# Nanobody design against a Kordiimonas PqqD family chaperone

The target is the HPr-rel-A system PqqD family peptide chaperone from Kordiimonas.

Target sequence: MPQGDKIYNDDRWLWYADQSHFSVEALGDISYVYCRRSGSTHVFNLVSIEMLQYLTIAPRRVSELVEAFPSILGVSREECPRGFVKRIFAELDDAGLLTARAAGGKP

Starting nanobody (VHH) sequence: QVQLQESGGGLVQAGGSLRLSCAASGNISNIYAMGWYRQAPGKEREFVAAIFRSGGTEYADSVKGRFTISRDNAKNTVYLQMNSLKPEDTAVYYCASHAQDYWGQGTQVTVSS

Co-folded model of the target and the binder:
């Protein structure tokens, strides 16, 4: 079980992709993503790249991502189940492309 | 190598409308998410709107309901339709592709009261 499993389900955390930590090169329907922190290159499809870019735009709660992602893809909830969204998210995090930070203190 | 060119800025009275265009070299607008950002004097650049390759869109809360991002694949161009403009919308507007870190030169939008 991934160490970050609790943090994925905890809305006190905001997740983002820091553009300075990776580079993307598209080749047709796939993209090569080089992670500068690990030195590894990953191959991702268009759905994964859409999520990566969504998280580059602004920090987000996982719950916000899960609810918004069908609209980002232009598809129905049935075509984009919540579990599918969480799986793609976990793959990006496992690749070292995502960062979490606390959403801030108490009011 | 890849170039983004904004156009359509100008001076407009509050309540008016403008349409910004971002012409991209090649097919980059079809491959990557494209976005609009703006920067007012003395302020940090802020997100305005994005359109994703899959057709999904996102807007900053301050422009939601007033601005519409769209794309014309035949012209390799992304648009920002800005309605109900307010003086606080005054800024230089930039077109960008986040995946490739490409940015345009910016186009000035000035909304007079």
């Amino acid at each position: 079980m991934p160490q970050g499993d609790k943090i994925y389900n905890d809305d006190r955390w905001l997740w983002y992709a820091d553009q300075s930590h990776f580079s993307v090169e598209a080749l047709g329907d796939i993209s090569y993503v080089y992670c500068r922190r690990s030195g590894s290159t990953h191959v991702f499809n268009l759905v994964s790249i859409e999520m990566l870019q969504y998280l580059t735009i602004a920090p987000r709660r996982v719950s916000e991502l899960v609810e918004a992602f069908p609209s980002i893809l232009g598809v129905s909830r049935e075509e984009c189940p919540r579990g599918f969204v969480k799986r793609i998210f976990a793959e990006l995090d496992d690749a070292g492309l995502l960062t979490a930070r606390a959403a801030g203190g108490k009011p | 190598q890849v170039q983004l060119q904004e156009s359509g800025g100008g001076l407009v009275q509050a309540g008016g409308s403008l349409r910004l265009s971002c012409a991209a070299s090649g097919n980059i607008s079809n491959i990557y998410a494209m976005g609009w950002y703006r920067q007012a004097p003395g302020k940090e650049r802020e997100f305005v709107a994005a359109i994703f390759r899959s057709g999904g869109t996102e807007y900053a809360d301050s422009v939601k309901g007033r601005f519409t991002i769209s794309r014309d694949n035949a012209k390799n161009t992304v648009y920002l339709q800005m309605n109900s403009l307010k003086p606080e919308d005054t800024a230089v507007y930039y077109c960008a592709s986040h995946a490739q870190d490409y940015w345009g030169q910016g186009t000035q939008v000035t909304v007079s009261s």

All structures and effects on binding described here are computed with a model, not measured.

## CDR1 and CDR2 around target Gln53

Ala33His, in CDR1 of the nanobody (numbered sequentially along the chain), gives a poorer predicted binder than the starting design, which remains the reference for comparison. Ala33 rests against target Gln53 and hydrogen bonds to it through the backbone. Histidine also bonds to Gln53 and reaches target Ile57, while the binder's Tyr32 gains contact with Gln53 and its Ala99 loses it. A polar ring may sit poorly beside the nonpolar Ile57.

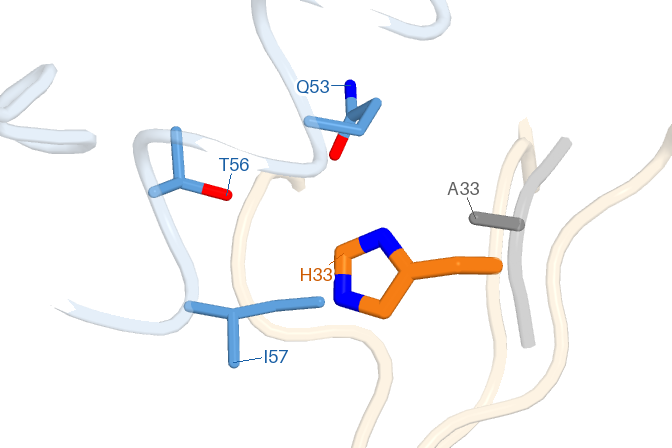
Ala33His with target Gln53, Thr56 and Ile57, showing the old side chain in gray, the new one in orange and target residues in blue. The close-ups each come from a single predicted structure, whose polar contacts are dashed; the description keeps to bonds found in a majority of the models.

Phe52Leu, in CDR2, makes a much poorer predicted binder and is dropped. Phe52 lies against a helical patch of the target formed by Glu50, Gln53, Tyr54, Ile57 and Ile72. With leucine, the model cannot place the nanobody reliably. Leucine is still hydrophobic, so the patch probably needs the broad, flat face of the ring.

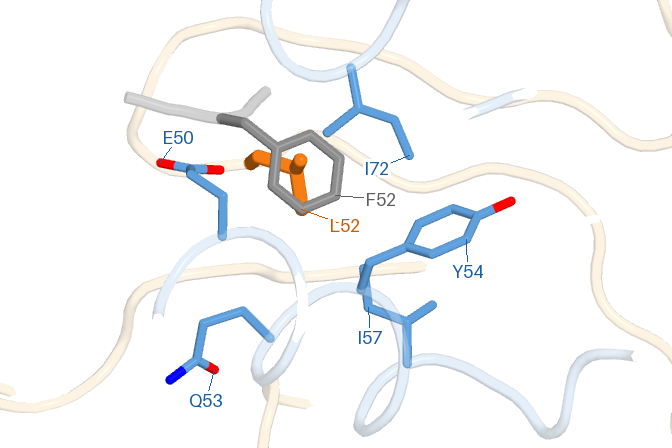
Phe52Leu among target Glu50, Gln53, Tyr54, Ile57 and Ile72.

The CDR1 variant Ala33Glu is a poorer predicted binder, and the reference stands. Glutamate only grazes target Gln53 and Ile57, and the backbone hydrogen bond to Gln53 is gone. New contacts from binder Tyr32 to target Gln53 and from binder Ser54 to target Glu50 do not compensate. A charge with no partner, close to Ile57, is a plausible cost.

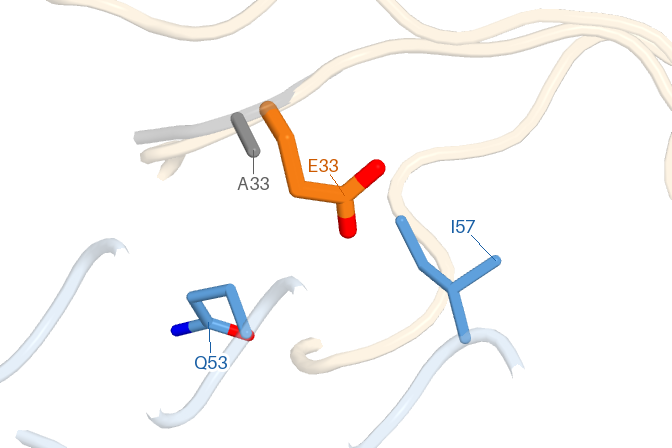
Ala33Glu beside target Gln53 and Ile57.

Tyr32Phe + Glu58Val + Asp101Gln, one mutation in each CDR, yields a better predicted binder and becomes the reference. Tyr32 touches target Ala26, whereas Phe32, lacking the hydroxyl, also reaches Val24, Ile49 and Gln53. Glu58 has a salt bridge to target Arg60 but lies near the like charge of Glu64, and valine exchanges both for packing against target Tyr54. At binder position 101, a glancing contact with target Gln19 becomes packing and a hydrogen bond to its backbone. Any of the three mutations could account for the gain.

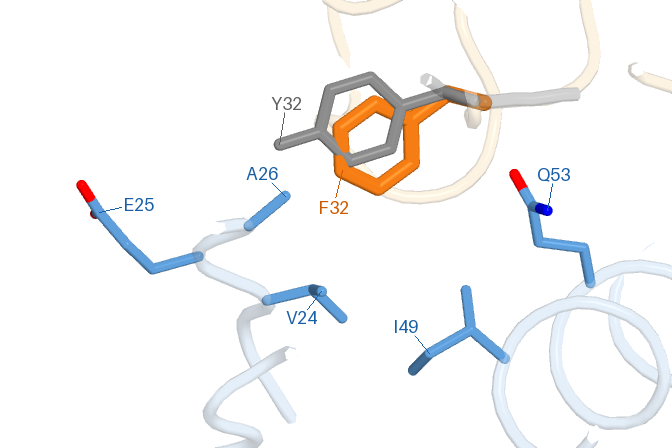
Tyr32Phe with target Val24, Glu25, Ala26, Ile49 and Gln53.

## The target helices and the loops facing them

With Phe52Ile in CDR2, the nanobody is a far poorer predicted binder, so phenylalanine stays. The ring's contacts with the target patch around Tyr54, Ile57 and Ile72 give way to an uncertain pose. Isoleucine is smaller and branches close to the backbone, and it presumably cannot cover the same surface.

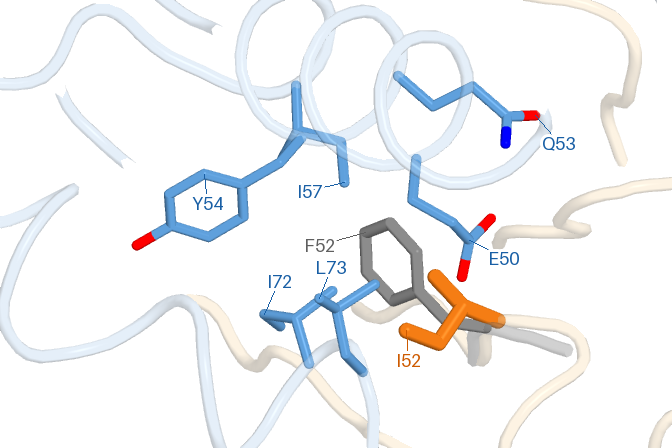
Phe52Ile laid onto the reference pose, with target Glu50, Gln53, Tyr54, Ile57, Ile72 and Leu73.

Phe52Leu, now made in the updated reference, is again a much poorer predicted binder and is discarded. No dependable complex emerges once the ring is taken off the helical patch. The mutations adopted at binder positions 32, 58 and 101 evidently cannot make up for its loss.

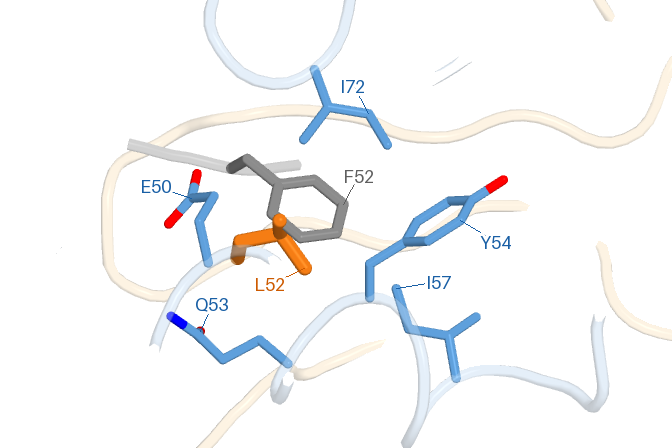
Phe52Leu next to target Glu50, Gln53, Tyr54, Ile57 and Ile72.

Ile31Met + Ser54Asp, in CDR1 and CDR2, produces a far poorer predicted binder, and neither mutation is kept. In the reference, Ile31 has no lasting contact with the target, while Ser54 lies against target Leu73. The variant has no reliable pose to inspect. Repulsion between aspartate and nearby target Glu50 is a reasonable guess, though the methionine may also contribute.

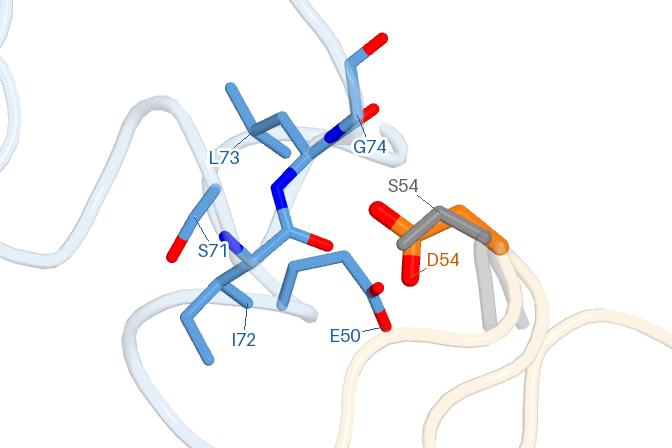
Ser54Asp laid onto the reference pose, near target Glu50, Ser71, Ile72, Leu73 and Gly74.

His98Asn, in CDR3, is a better predicted binder and takes over as the reference. His98 touches target Ile57 and bonds through its backbone to target Gln19. Asparagine gives up both and settles against target Gln53. The smaller amide may fit more easily there, but the contacts alone do not explain the gain.

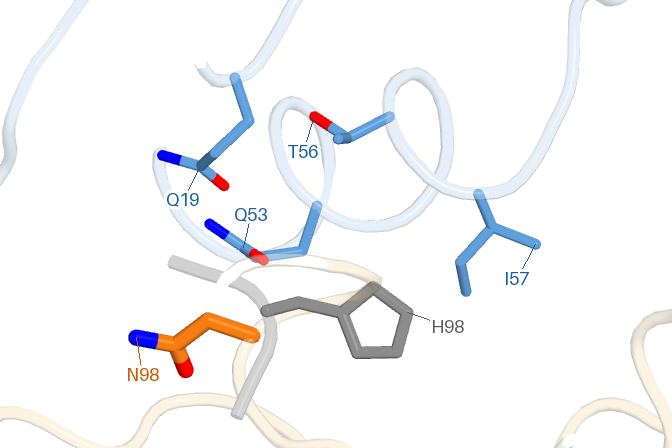
His98Asn with target Gln19, Gln53, Thr56 and Ile57.

The CDR2 mutation Arg53Lys gives a better predicted binder and is carried forward. Arginine and lysine both lean on target Leu46 and make a backbone hydrogen bond to target Glu50, and both are positively charged. With the contacts unchanged, the reason for the improvement is unclear.

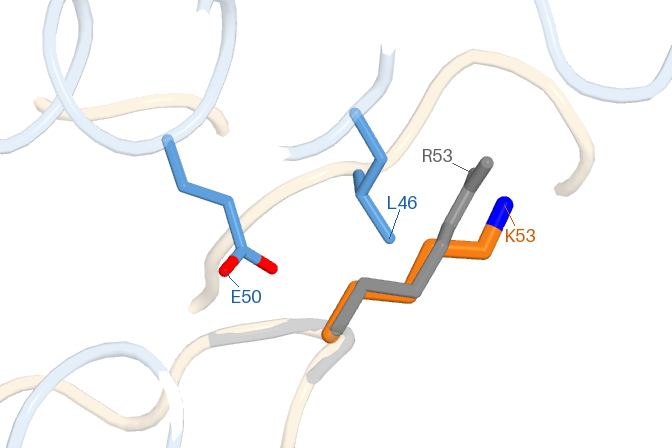
Arg53Lys beside target Leu46 and Glu50.

Ser54Gln + Gly56Pro, both in CDR2, makes a much poorer predicted binder, leaving the reference as it is. Ser54 now hydrogen bonds to target Glu50 through both backbone and side chain and touches Leu73, while Gly56 pairs its backbone with that of target Ile72. The variant cannot be placed with confidence. Proline restricts the backbone and has no amide hydrogen to donate, and glutamine may be too long to reproduce serine's bonds, so either could disrupt the loop.

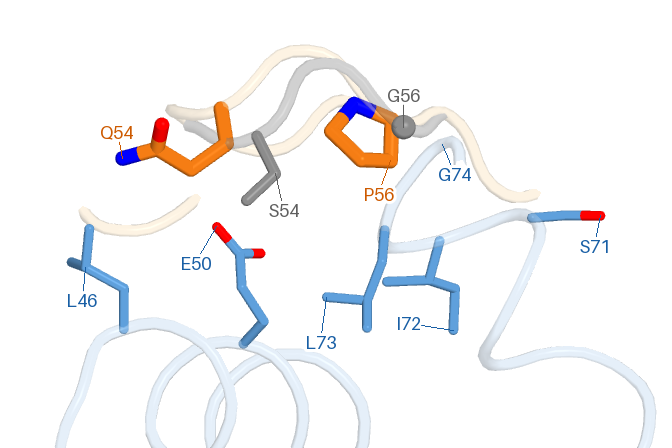
Ser54Gln + Gly56Pro with target Leu46, Glu50 and Ser71 to Gly74.

Phe32Tyr + Ser54Tyr + Val58Pro, spanning CDR1 and CDR2, is a far poorer predicted binder and is set aside. It alters three contact points, and no trustworthy pose results. In the reference, Phe32 meets target Val24, Ala26, Leu46 and Ile49, Ser54 bonds to target Glu50, and Val58 touches target Tyr54. The starting design docks in the model with Tyr32, so suspicion falls more on the bulky replacement for Ser54 or on the proline.

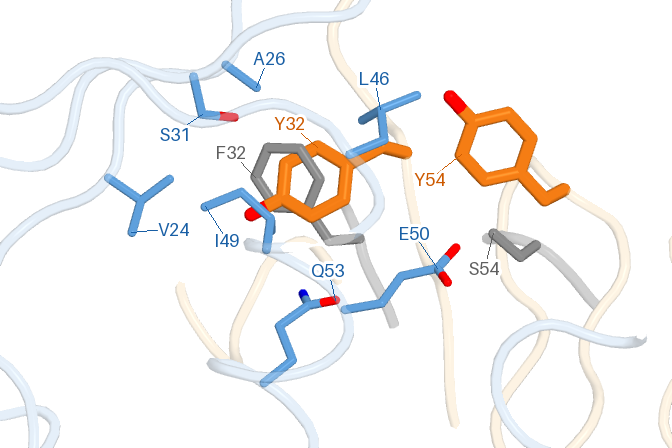
Phe32Tyr + Ser54Tyr with target Val24, Ala26, Ser31, Leu46, Ile49, Glu50 and Gln53.

Phe52Trp in CDR2 results in a much poorer predicted binder, and Phe52 is retained. Where phenylalanine fits the helical patch, tryptophan leaves the model without a convincing arrangement. Aromatic character is apparently not enough: the larger double ring fares badly, as the smaller leucine and isoleucine do, suggesting a close match of size and shape.

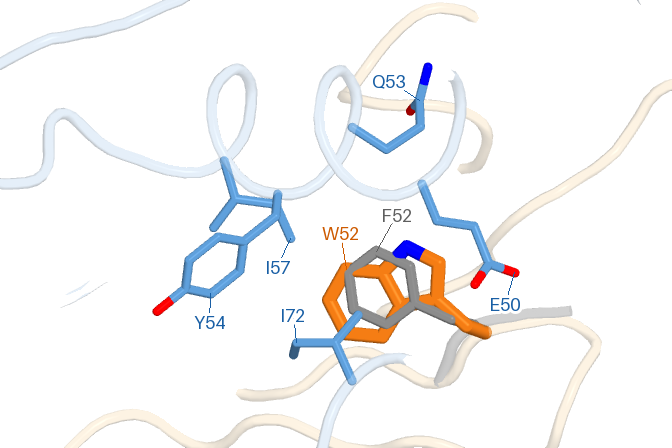
Phe52Trp laid onto the reference pose, among target Glu50, Gln53, Tyr54, Ile57 and Ile72.

## The target strand at Glu25 and the neighboring helices

Asn30Ser + Gln100Gly, in CDR1 and CDR3, is a better predicted binder and becomes the reference. Ser30 keeps asparagine's hydrogen bond to the backbone of target Ala26 and adds packing and a hydrogen bond with Glu25. Gly100 loses glutamine's bond to the backbone of target Thr56 and only brushes Gln19.

Other binder residues shift too. Gln101 gains a bond to the backbone of target Val24, Phe32 trades target Ala26 for Ser31, Ala33 meets target Gln53, and Ala99 leaves target Ile57. Fuller hydrogen bonding along the strand may explain the gain, although the two mutations cannot be separated.

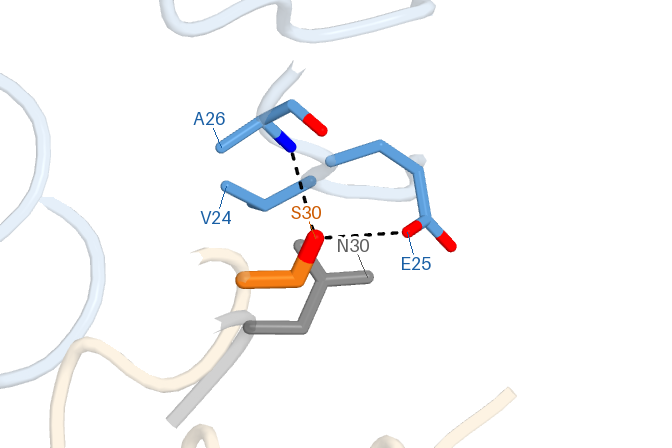
Asn30Ser alongside target Val24, Glu25 and Ala26.

The CDR2 pair Phe52Tyr + Ser54Val gives a far poorer predicted binder and is not adopted. Tyr52 still touches target Glu50, Tyr54 and Ile72 but loses Gln53 and Ile57. Val54 lies against target Leu46, Glu50 and Leu73 and keeps the backbone bond to Glu50, but has no hydroxyl for the side-chain bond. Binder Ser30 also loses its hold on target Glu25 and Ala26, which suggests that a change in CDR2 can unseat CDR1.

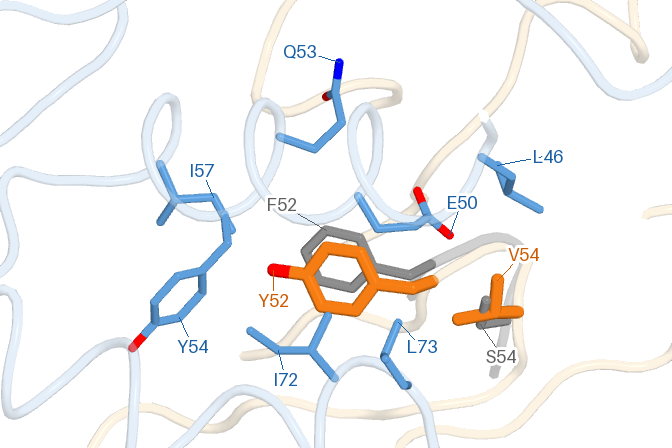
Phe52Tyr + Ser54Val with target Leu46, Glu50, Gln53, Tyr54, Ile57, Ile72 and Leu73.

With Val58Tyr + Ala99Leu + Gln101Thr, in CDR2 and CDR3, the design is a much poorer predicted binder, so the reference holds. Before mutation, Val58 touches target Tyr54, Ala99 sits against target Thr56 with a backbone bond to Gln53, and Gln101 bonds to target Glu25 and the Val24 backbone. Afterward the pose is uncertain. The two larger side chains may crowd the helix, and threonine may be too short to reach the strand.

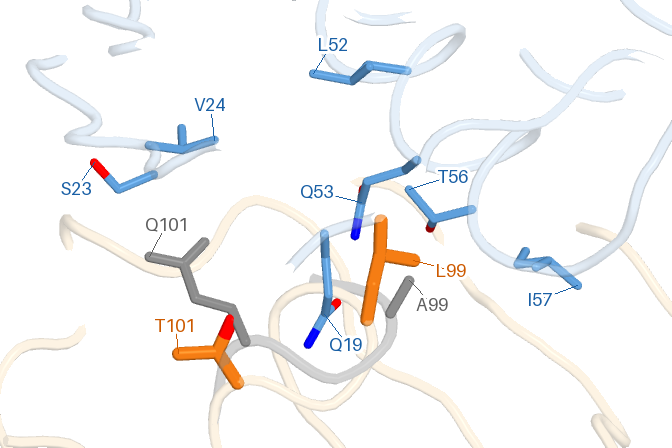
Ala99Leu + Gln101Thr with target Gln19, Ser23, Val24, Leu52, Gln53, Thr56 and Ile57.

Ser30Tyr + Ser54Asn, in CDR1 and CDR2, is a far poorer predicted binder, and both serines stay. Each serine hydrogen bonds to a target glutamate, Ser30 to Glu25 and Ser54 to Glu50. The variant yields no reliable complex. A short hydroxyl side chain is a good partner for a carboxylate at close range, and larger polar residues may not fit, though either mutation alone could be responsible.

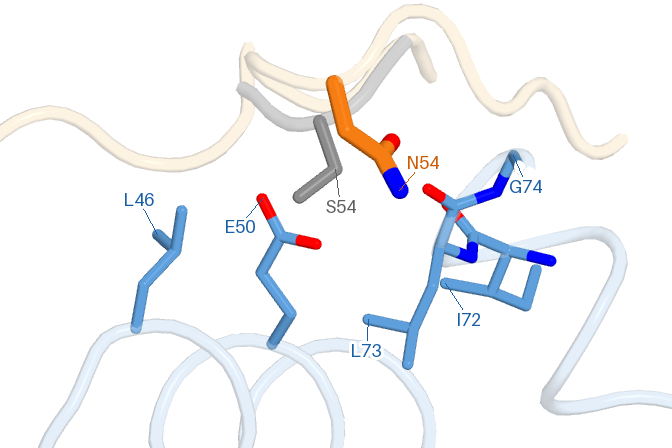
Ser54Asn laid onto the reference pose, near target Leu46, Glu50, Ile72, Leu73 and Gly74.

Tyr102Ser, in CDR3, makes a comparable predicted binder, and the reference keeps its tyrosine. Tyr102 hydrogen bonds to target Glu25, while serine makes no persistent contact. That bond seems dispensable, perhaps because binder Ser30 and Gln101 already engage the same glutamate.

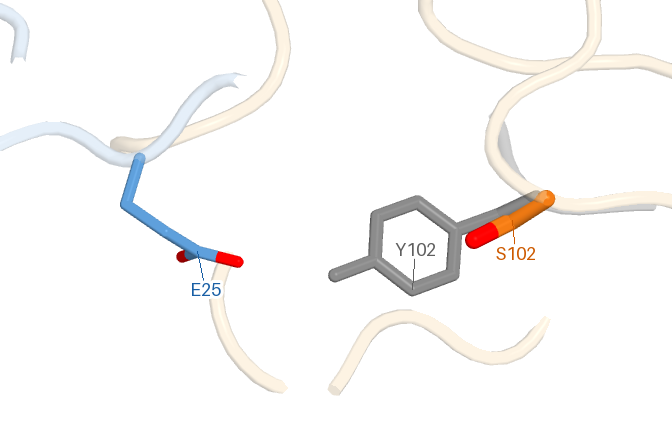
Tyr102Ser beside target Glu25.

Ala33Met + Met34Thr + Gly100Gln, in CDR1 and CDR3, is about as good a predicted binder as the reference and does not replace it. Met33 keeps the contact with target Gln53 and extends to Ile57, position 34 has no stable target contact either way, and Gln100 rests on target Gln19. Binder Val58 and Ala99 also pick up target Ile57 and Gln19, respectively, yet the added packing brings no net gain. Since methionine is tolerated here, polarity or shape may explain the histidine and glutamate results at position 33 better than size does.

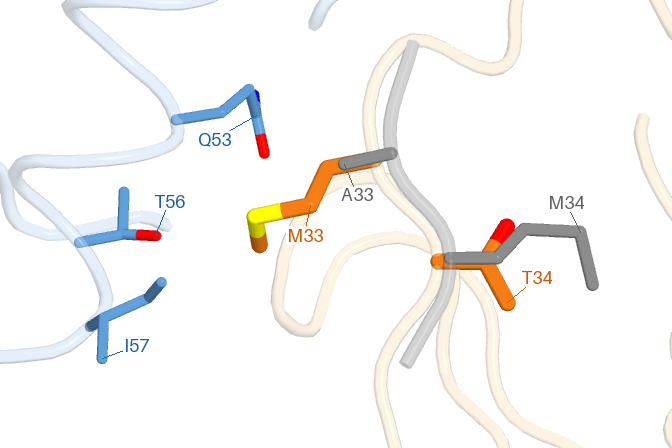
Ala33Met + Met34Thr with target Gln53, Thr56 and Ile57.

Ser30Leu + Phe32Leu + Gly56Phe, across CDR1 and CDR2, gives a much poorer predicted binder and is dropped. Leu30 touches target Ala26 and Leu27 but loses serine's hydrogen bonds. Leu32 keeps target Leu46 and Ile49 and adds Gln53, while leaving Val24 and Ser31. Phe56 lies against target Tyr54, Ser71 and Ile72 without glycine's backbone pairing.

Binder Ser54 gains a bond to the target Ile72 backbone, but Ala33 parts from target Gln53 and Lys53 from target Leu46 and Glu50. The new hydrophobic contacts appear to be a poor exchange for the lost hydrogen bonds and packing.

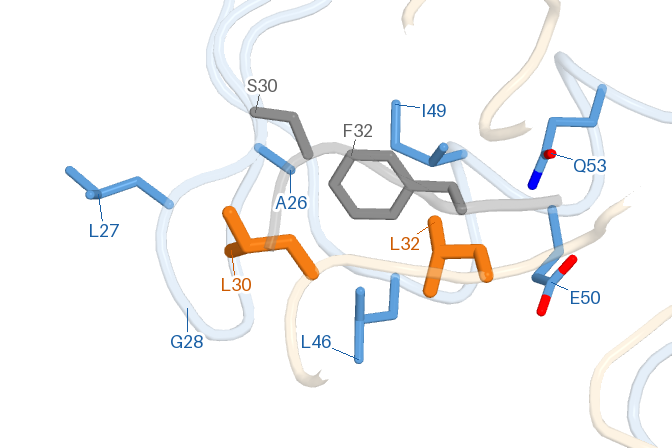
Ser30Leu + Phe32Leu with target Ala26, Leu27, Gly28, Leu46, Ile49, Glu50 and Gln53.

## The whole interface

The best design carries Asn30Ser + Tyr32Phe + Arg53Lys + Glu58Val + His98Asn + Gln100Gly + Asp101Gln. It is a far better predicted binder than the starting nanobody, and its interface is modelled with confidence.

Final sequence: QVQLQESGGGLVQAGGSLRLSCAASGNISSIFAMGWYRQAPGKEREFVAAIFKSGGTVYADSVKGRFTISRDNAKNTVYLQMNSLKPEDTAVYYCASNAGQYWGQGTQVTVSS

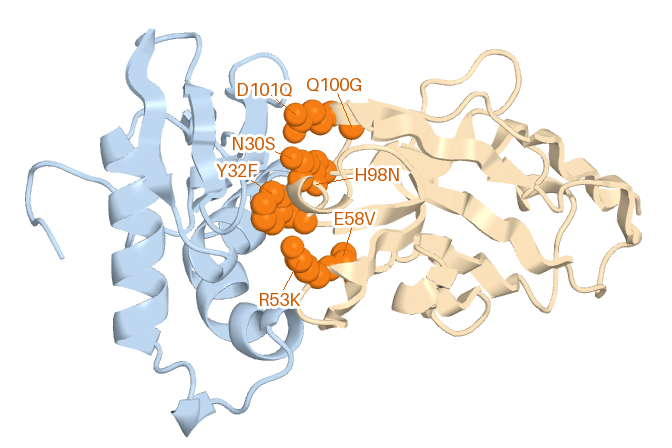
The final complex, with the target in pale blue, the binder in pale orange and side chains that differ from the start as orange spheres.

The predictions most clearly favor phenylalanine at binder position 52, on the target patch of Glu50, Gln53, Tyr54, Ile57 and Ile72. Single mutations also support Lys53 over arginine beside target Leu46 and Glu50, and Asn98 over histidine beside target Gln53. Binder Ala33, Val58, Ala99 and framework Phe47 complete the largely nonpolar cover over target residues 53 to 57.

Other preferences rest on combined mutations and are less certain. The predictions favor Phe32 between the target's strand and helix, against Val24, Leu46 and Ile49. Around the two rings at positions 32 and 52 they favor neutral hydrogen bonding partners: Ser30 and Gln101 for target Val24 to Ala26, Ser54 for target Glu50, and Gly56 for the backbone of target Ile72. Tyr102 appears replaceable.

The predictions argue against smaller or larger substitutes for Phe52, and against histidine or glutamate at position 33. Every variant that replaces Ser54 or Gly56, or puts a proline in CDR2, is a much poorer predicted binder, though always alongside other mutations. Added bulk that costs hydrogen bonds to target Glu25, Glu50 or the target backbone is best avoided.